# A nanobody against a helical patch of UDP-glucose 6-dehydrogenase

A leucine projects from a helix of the target, with small hydrophobic residues and a glutamate beside it and several lysines nearby. This patch belongs to a UDP-glucose 6-dehydrogenase sequence from Bacteroidota, possibly just one domain of the enzyme, and the binder was a 122-residue nanobody (VHH). All structures and outcomes here came from a prediction model rather than from experiment, and real binding may differ.

Target sequence: MKITIIGTGYVGLVSGTCFAEVGNAVTCVDVNAEKIEKLKKGIIPIYEPGLEAIFLSNVANKNLNFTTELLESVAWR

Starting nanobody: QVQLQESGGGLVQAGGSLRLSCAASGTISYIAEMGWYRQAPGKERELVASIYVSDDTEYADSVKGRFTISRDNAKNTVYLQMNSLKPEDTAVYYCAVKVYRPSYSGERYRYWGQGTQVTVSS

Predicted complex (target, then binder):
Amino acid sequence: MKITIIGTGYVGLVSGTCFAEVGNAVTCVDVNAEKIEKLKKGIIPIYEPGLEAIFLSNVANKNLNFTTELLESVAWR
Amino acid sequence: QVQLQESGGGLVQAGGSLRLSCAASGTISYIAEMGWYRQAPGKERELVASIYVSDDTEYADSVKGRFTISRDNAKNTVYLQMNSLKPEDTAVYYCAVKVYRPSYSGERYRYWGQGTQVTVSS
Repeated sequence: MKITIIGTGYVGLVSGTCFAEVGNAVTCVDVNAEKIEKLKKGIIPIYEPGLEAIFLSNVANKNLNFTTELLESVAWR
Repeated sequence: QVQLQESGGGLVQAGGSLRLSCAASGTISYIAEMGWYRQAPGKERELVASIYVSDDTEYADSVKGRFTISRDNAKNTVYLQMNSLKPEDTAVYYCAVKVYRPSYSGERYRYWGQGTQVTVSS
């Protein structure tokens, strides 16, 4: 299933990572381009023990994606 | 811990090509970035190329257009294809990775390979 999550705060990142881990194609959208670039580099701006490996695996496998463009993310539905 | 094994260095004539490989093992599920650095005698170690978990890449200006970094996720291996080699590329090339510790802090550490010599003769 394809899922678009608006925002890359704590709730958005944890939820997005967990949805990706269970097999969804997830795109997280944020207007903050600097934050999106850091997330693409594997820099996780929140503290959640155990999230790192799940996050990295799902970004590497293209199950978890980041963009500043909402229209692009909707097209992936 | 992450263990890194480099290969592919050697002696090559100017204009030639080499392909470096670096295989990672250990706690590899925590690797956020893999890359290559180089150090010539009497110079500081410098970034050559990096590849992130997203497949985004960065290159030093001096190698853009000549070097290509890539990775094989299934083998946890990063490659550096070096084309149009120049004597100025002569250095020890180091594989490097950034990893999160599988701890509670979210800390990132960089681990280094032992290095492989690349010598470009004119």

Residues were numbered sequentially along each chain, not by an antibody scheme. Each round applied mutations to the parent, meaning the best design up to that point.

In the starting model, the nanobody's Y30, V53 and Y100 lay along the helix that carries target L56. Its Y52, S54, D55 and E58, all in CDR2, engaged the target lysines K40, K41 and K62.

## CDR2 and the neighbouring loops

Round 1 combined V53L with Y104F and ranked far lower than the parent. Binder V53 had rested against target L56, V59 and A60, whereas Y104, in CDR3, only grazed target Y47 and P49. The variant could not be placed reliably on the target. Leucine keeps the hydrophobic character of valine but is longer and branches farther out, so it may have fitted poorly, although the loss of the Y104 hydroxyl was not tested separately.

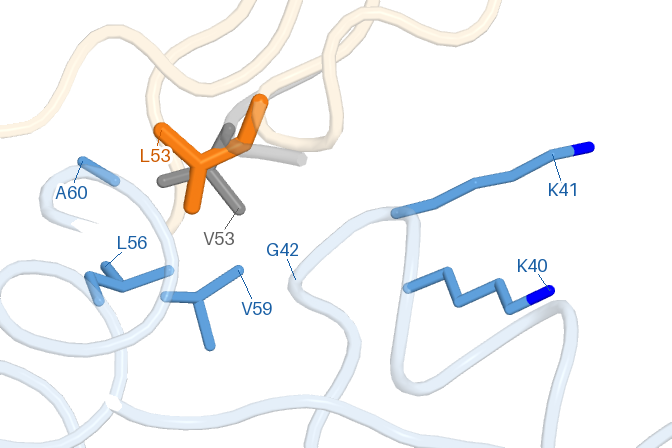
Binder V53L near target L56, V59 and A60, with the old side chain in gray, the new one in orange and target residues in blue. Here and below, any dashes link polar atoms that lie close in one sampled model; a bond that most other predictions lack is treated as absent in the text.

The mutations of round 2, S29V, V53T, D56A and Y100W, made the nanobody much less likely to bind, by the model. Binder Y100 had hydrogen-bonded to the backbone of target G42 and I44 while lying against I44, E52 and L56. Tryptophan is bulkier and lacks its hydroxyl, and threonine brought a polar group to the hydrophobic contact of V53. Binder S29 had been marginal to the interface, and D56 had sat near the like-charged target E37. No dependable complex emerged, and no single mutation could be blamed.

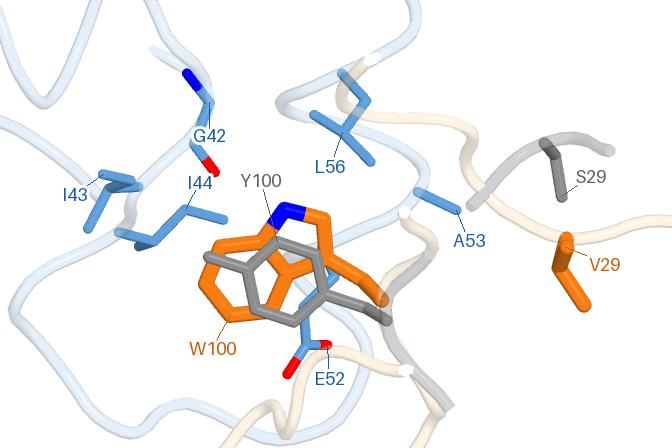
Binder Y100W and S29V, laid onto the parent's pose, with target G42, I44, E52, A53 and L56.

In round 3, S54L with G106K was predicted to be very harmful. Binder S54 had nestled against target K40 and hydrogen-bonded to its backbone, while its own backbone bonded to target K62. Leucine cannot make a side-chain hydrogen bond and needs more room. Binder G106 had no persistent contact, but replacing a glycine can restrict a loop, so either mutation might explain why the model found no convincing arrangement.

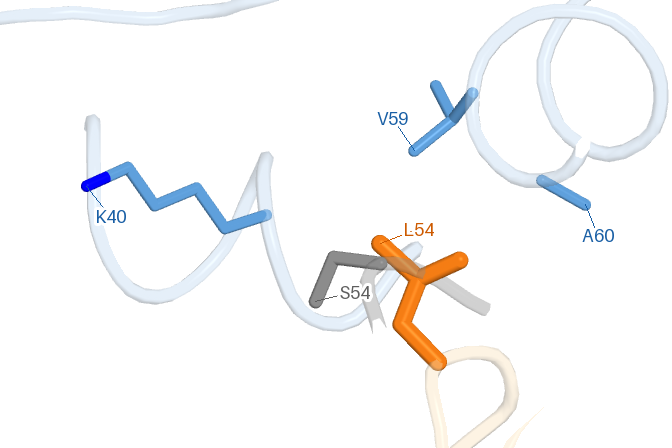
Binder S54L with target K40, V59 and A60.

Round 4 paired V53I with Y104A, and the result was inferior by the score. Isoleucine added a carbon to the binder side chain facing target L56, V59 and A60, and alanine removed the ring that had brushed Y47 and P49. The position of the nanobody was again uncertain, leaving no new contacts to interpret.

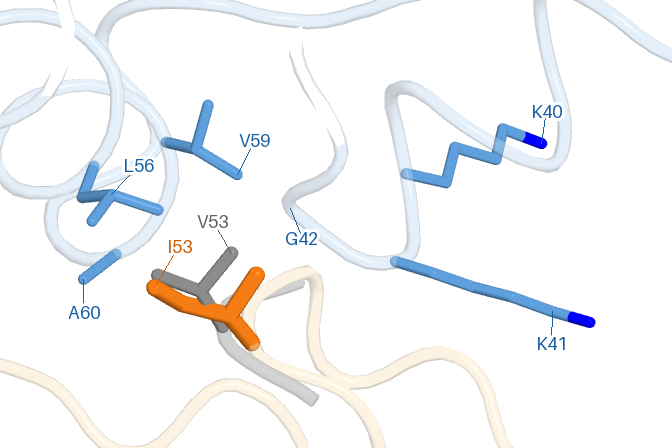
Binder V53I beside target L56, V59 and A60.

Y52F, D55S, Y100A and Y104N together ranked lower in round 5. D55S removed the charge that had paired with target K62, and Y100A removed the ring and hydroxyl that had reached the target's G42, I44, E52 and L56. Y52F kept the ring that had leaned on target K41, while Y104N altered a peripheral residue. The lost interactions offered a plausible cause, but the variant gave no trustworthy complex in which to check it.

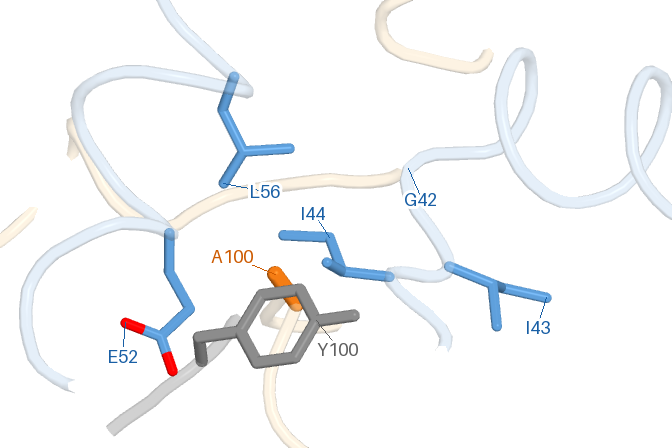
Binder Y100A, laid onto the parent's pose, with target G42, I44, E52 and L56.

Round 6 tested V53I alone, and it ranked far lower. One extra carbon against target L56, V59 and A60 was enough to leave the model unsure of the docking, which suggested that the binder's valine occupied a space with little to spare. The contacts did not explain why the same mutation had cost less alongside Y104A. The starting design remained the parent.

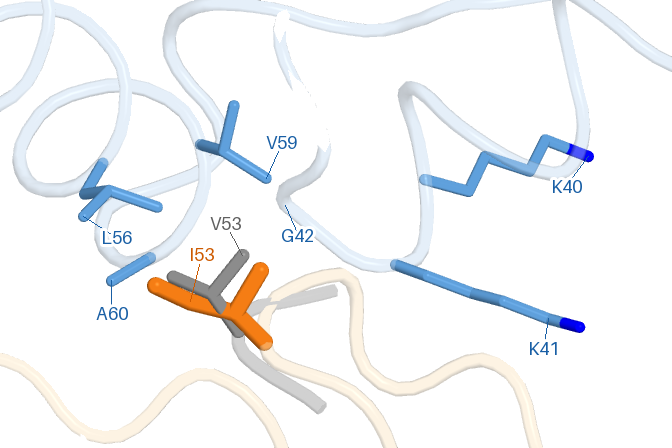
The single binder mutation V53I beside target L56, V59 and A60.

## CDR1 and the lysine edge

A32Y, in round 7, was predicted to be helpful. The binder's alanine had scarcely reached target K41, G42 and L56, whereas the tyrosine settled against G42 and L56. The larger side chain probably filled space left open between the target's loop and helix. This variant became the parent.

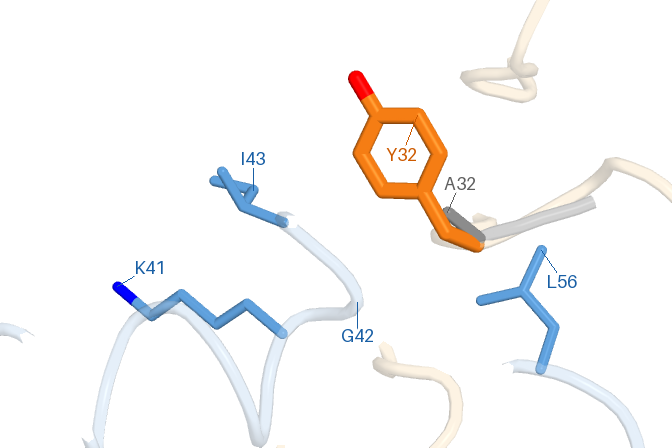
Binder A32Y with target K41, G42 and L56.

Round 8 introduced Y32V and D56S, and proved superior by the score. Binder V32 kept the contact with target L56 but gave up G42. Binder S56 lay against target K40 and no longer held a negative charge near target E37, which presumably relieved some repulsion.

The rest of the interface also shifted. Binder Y30 moved from target E52 toward L56. Binder Y100 gained target A53 but lost its hydrogen bonds to the G42 and I44 backbone, and binder R108 now bonded to the backbone of G42. The gain could not be assigned to either mutation alone, and both were carried forward.

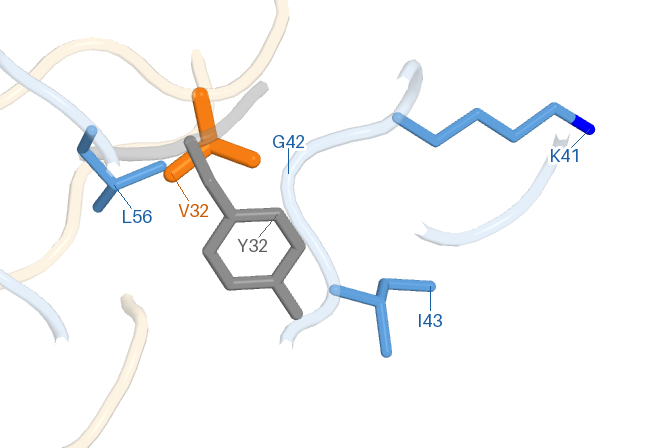
Binder Y32V with target K41, G42 and L56.

E58D was predicted to be harmless in round 9, ranking about level with the parent. The binder's shorter aspartate still formed the salt bridge with target K41, perhaps because a flexible lysine can adjust its reach. With nothing gained, the parent kept E58.

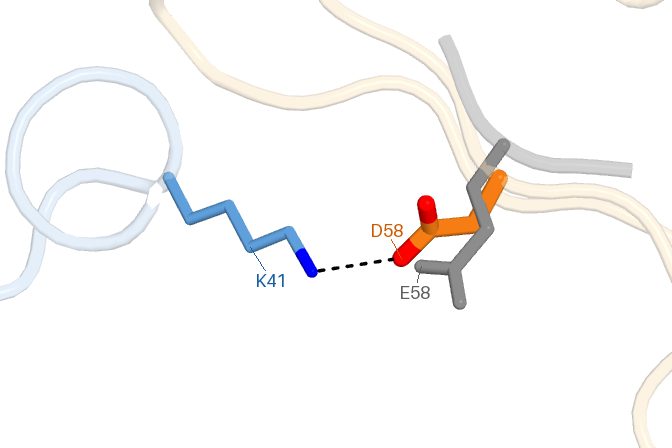
Binder E58D with target K41.

## The helix face and the glutamate beside it

Round 10 brought together Y52W, V53I, E58D and R108Q, a combination much less likely to bind, by the model. Binder W52 and D58 both kept their contacts with target K41. Binder I53 touched target L56 and A60, where this parent's valine touched V59 and A60, and binder Y30 lost target A53 and L56. The parent's R108 had both a hydrogen bond to the target G42 backbone and a salt bridge with target E52, but glutamine merely brushed E52. Since E58D had been neutral and V53I had been damaging in the starting design, the isoleucine and the lost arginine were reasonable suspects, though W52 could not be excluded.

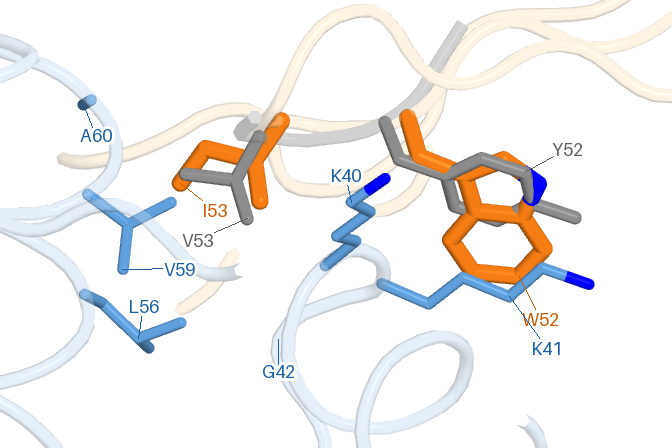
Binder V53I and Y52W with target K41, L56, V59 and A60.

V53E on its own ranked far lower in round 11. It put a carboxylate where the binder's valine had met target V59 and A60, and no reliable complex was obtained. These nonpolar side chains offer nothing to compensate a charge for the water it would have to shed.

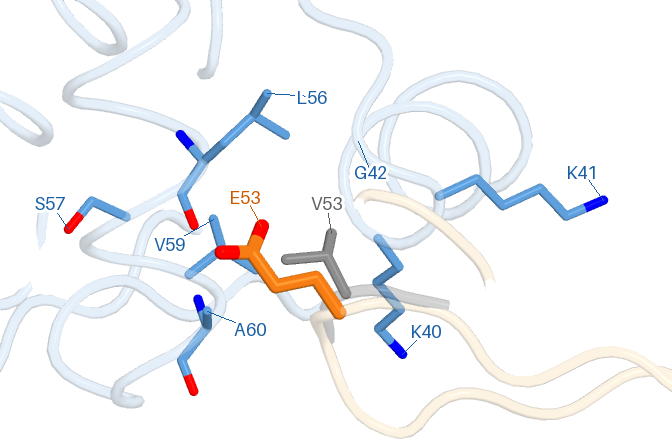
Binder V53E, laid onto the parent's pose, near target L56, V59 and A60.

The mutation in round 12 was R108W, and it was predicted to be harmful. The binder lost both the hydrogen bond to the target G42 backbone and the salt bridge with target E52, retaining only a glancing contact with the glutamate. Aromatic bulk apparently could not replace a long, positively charged hydrogen-bond donor.

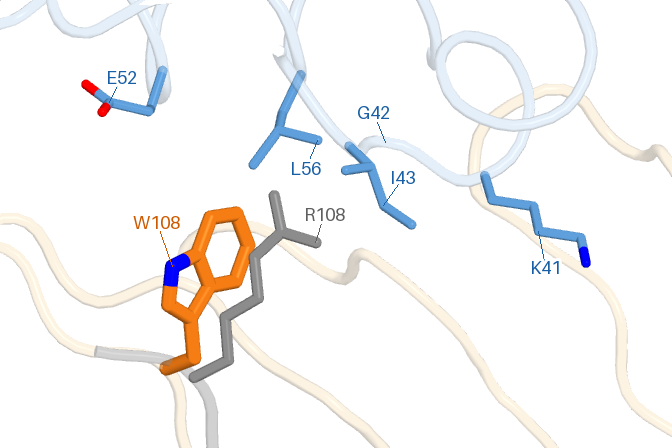
Binder R108W with target G42, I43 and E52.

In round 13, Y30F left the ranking essentially unchanged. The binder's phenylalanine stayed against target L56 and S57, although the contact with target A53 was lost. The hydroxyl therefore seemed dispensable, but the mutation was not adopted.

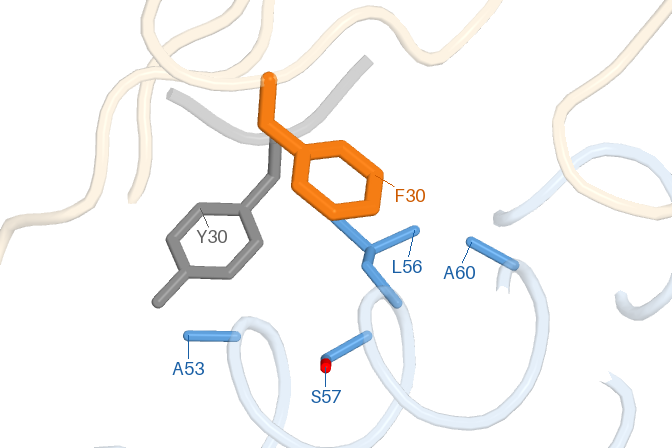
Binder Y30F with target A53, L56 and S57.

Round 14 combined S54A, Y100R, G106Q and R108K, and was far inferior by the score. Binder A54 stayed against target K40 through a backbone-to-backbone hydrogen bond, but lost the serine hydroxyl and the bond to K62. Binder R100 formed a salt bridge with target E52 while leaving A53 and L56. Binder Q106 grazed E52, and Y30 regained contact with it. Despite its positive charge, binder K108 reproduced neither interaction of the arginine and only skimmed target I43. The new contacts around E52 evidently did not offset these scattered losses.

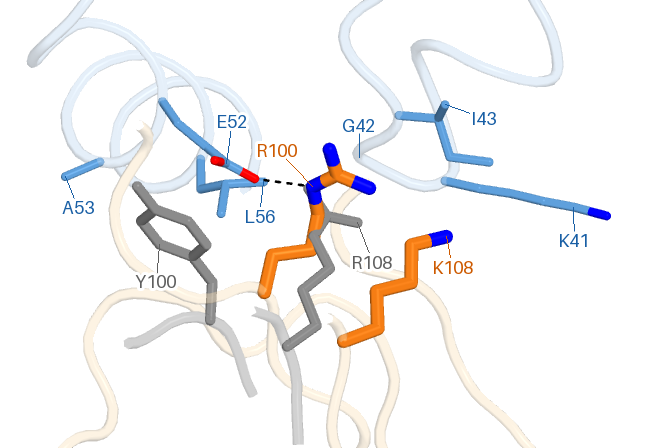
Binder Y100R and R108K with target G42, I43, E52, A53 and L56.

Y100R was isolated in round 15, where it ranked lower than the parent. The binder's tyrosine had covered target E52, A53 and L56. Arginine made a salt bridge with E52 and still touched L56, but lost A53. A broad ring probably suited this surface better than another charge directed at a glutamate that R108 already engaged in the parent.

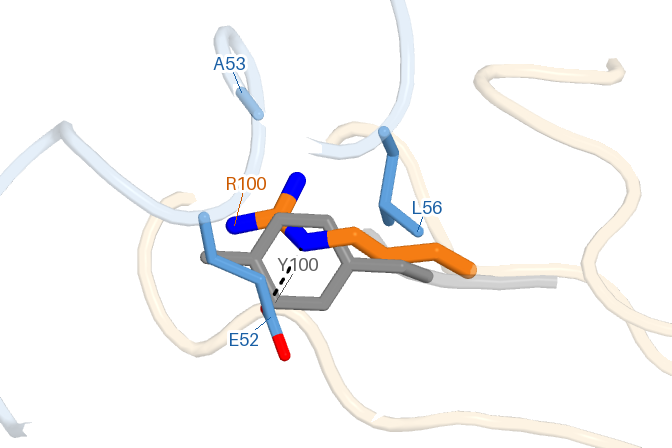
Binder Y100R with target E52, A53 and L56.

Round 16 introduced Y30I, K98L, S103H and E107R, and the variant was more likely to bind, by the model. Binder I30 kept target L56 and S57 and gave up A53, much as phenylalanine had. The mutated CDR3 positions made no lasting target contact before or after. They may have influenced loop shape or overall charge, but the contacts did not explain the gain. The whole set was retained.

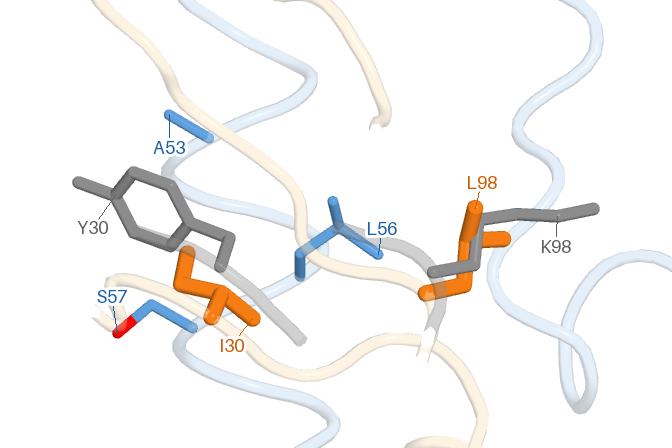
Binder Y30I and K98L, shown with target A53, L56 and S57.

## The interface as a whole

The round 16 variant was the best design overall. It ranked far higher than the start, and its interface was predicted with confidence. It differed from the starting nanobody by Y30I, A32V, D56S, K98L, S103H and E107R.

Final nanobody: QVQLQESGGGLVQAGGSLRLSCAASGTISIIVEMGWYRQAPGKERELVASIYVSDSTEYADSVKGRFTISRDNAKNTVYLQMNSLKPEDTAVYYCAVLVYRPHYSGRRYRYWGQGTQVTVSS

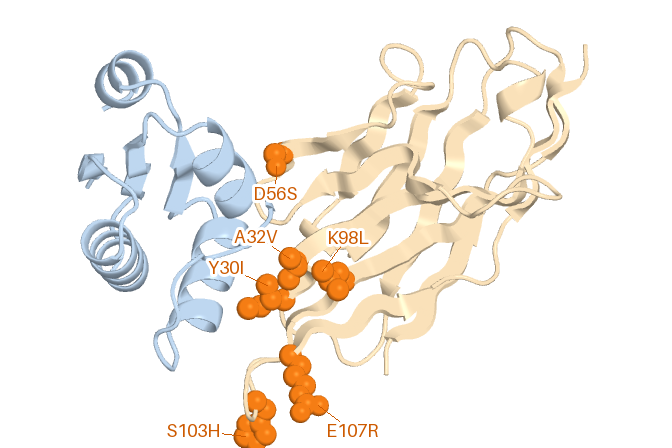
The final complex, with the target in pale blue, the binder in pale orange and the side chains that differ from the start as orange spheres.

The predictions favored hydrophobic side chains around target L56. Binder position 30 accepted tyrosine, phenylalanine or isoleucine, position 32 did well with tyrosine or valine, and position 100 preferred its tyrosine. The most restrictive position appeared to be binder V53, facing target V59 and A60, since every variant that replaced it ranked lower.

Around this centre, the model favored binder R108 for bridging target E52 and the G42 backbone. Along the lysines, the preferred designs kept binder Y52 and an acidic residue at 58 for target K41, a small S54 for K40, and D55 for K62. A neutral serine at binder 56 accompanied a gain, although it was never tested alone.

The predictions argued against enlarging or charging binder V53, trading the Y100 ring for arginine and replacing R108. More tentatively, they also disfavored bulk at binder 54 and a negative charge near target E37.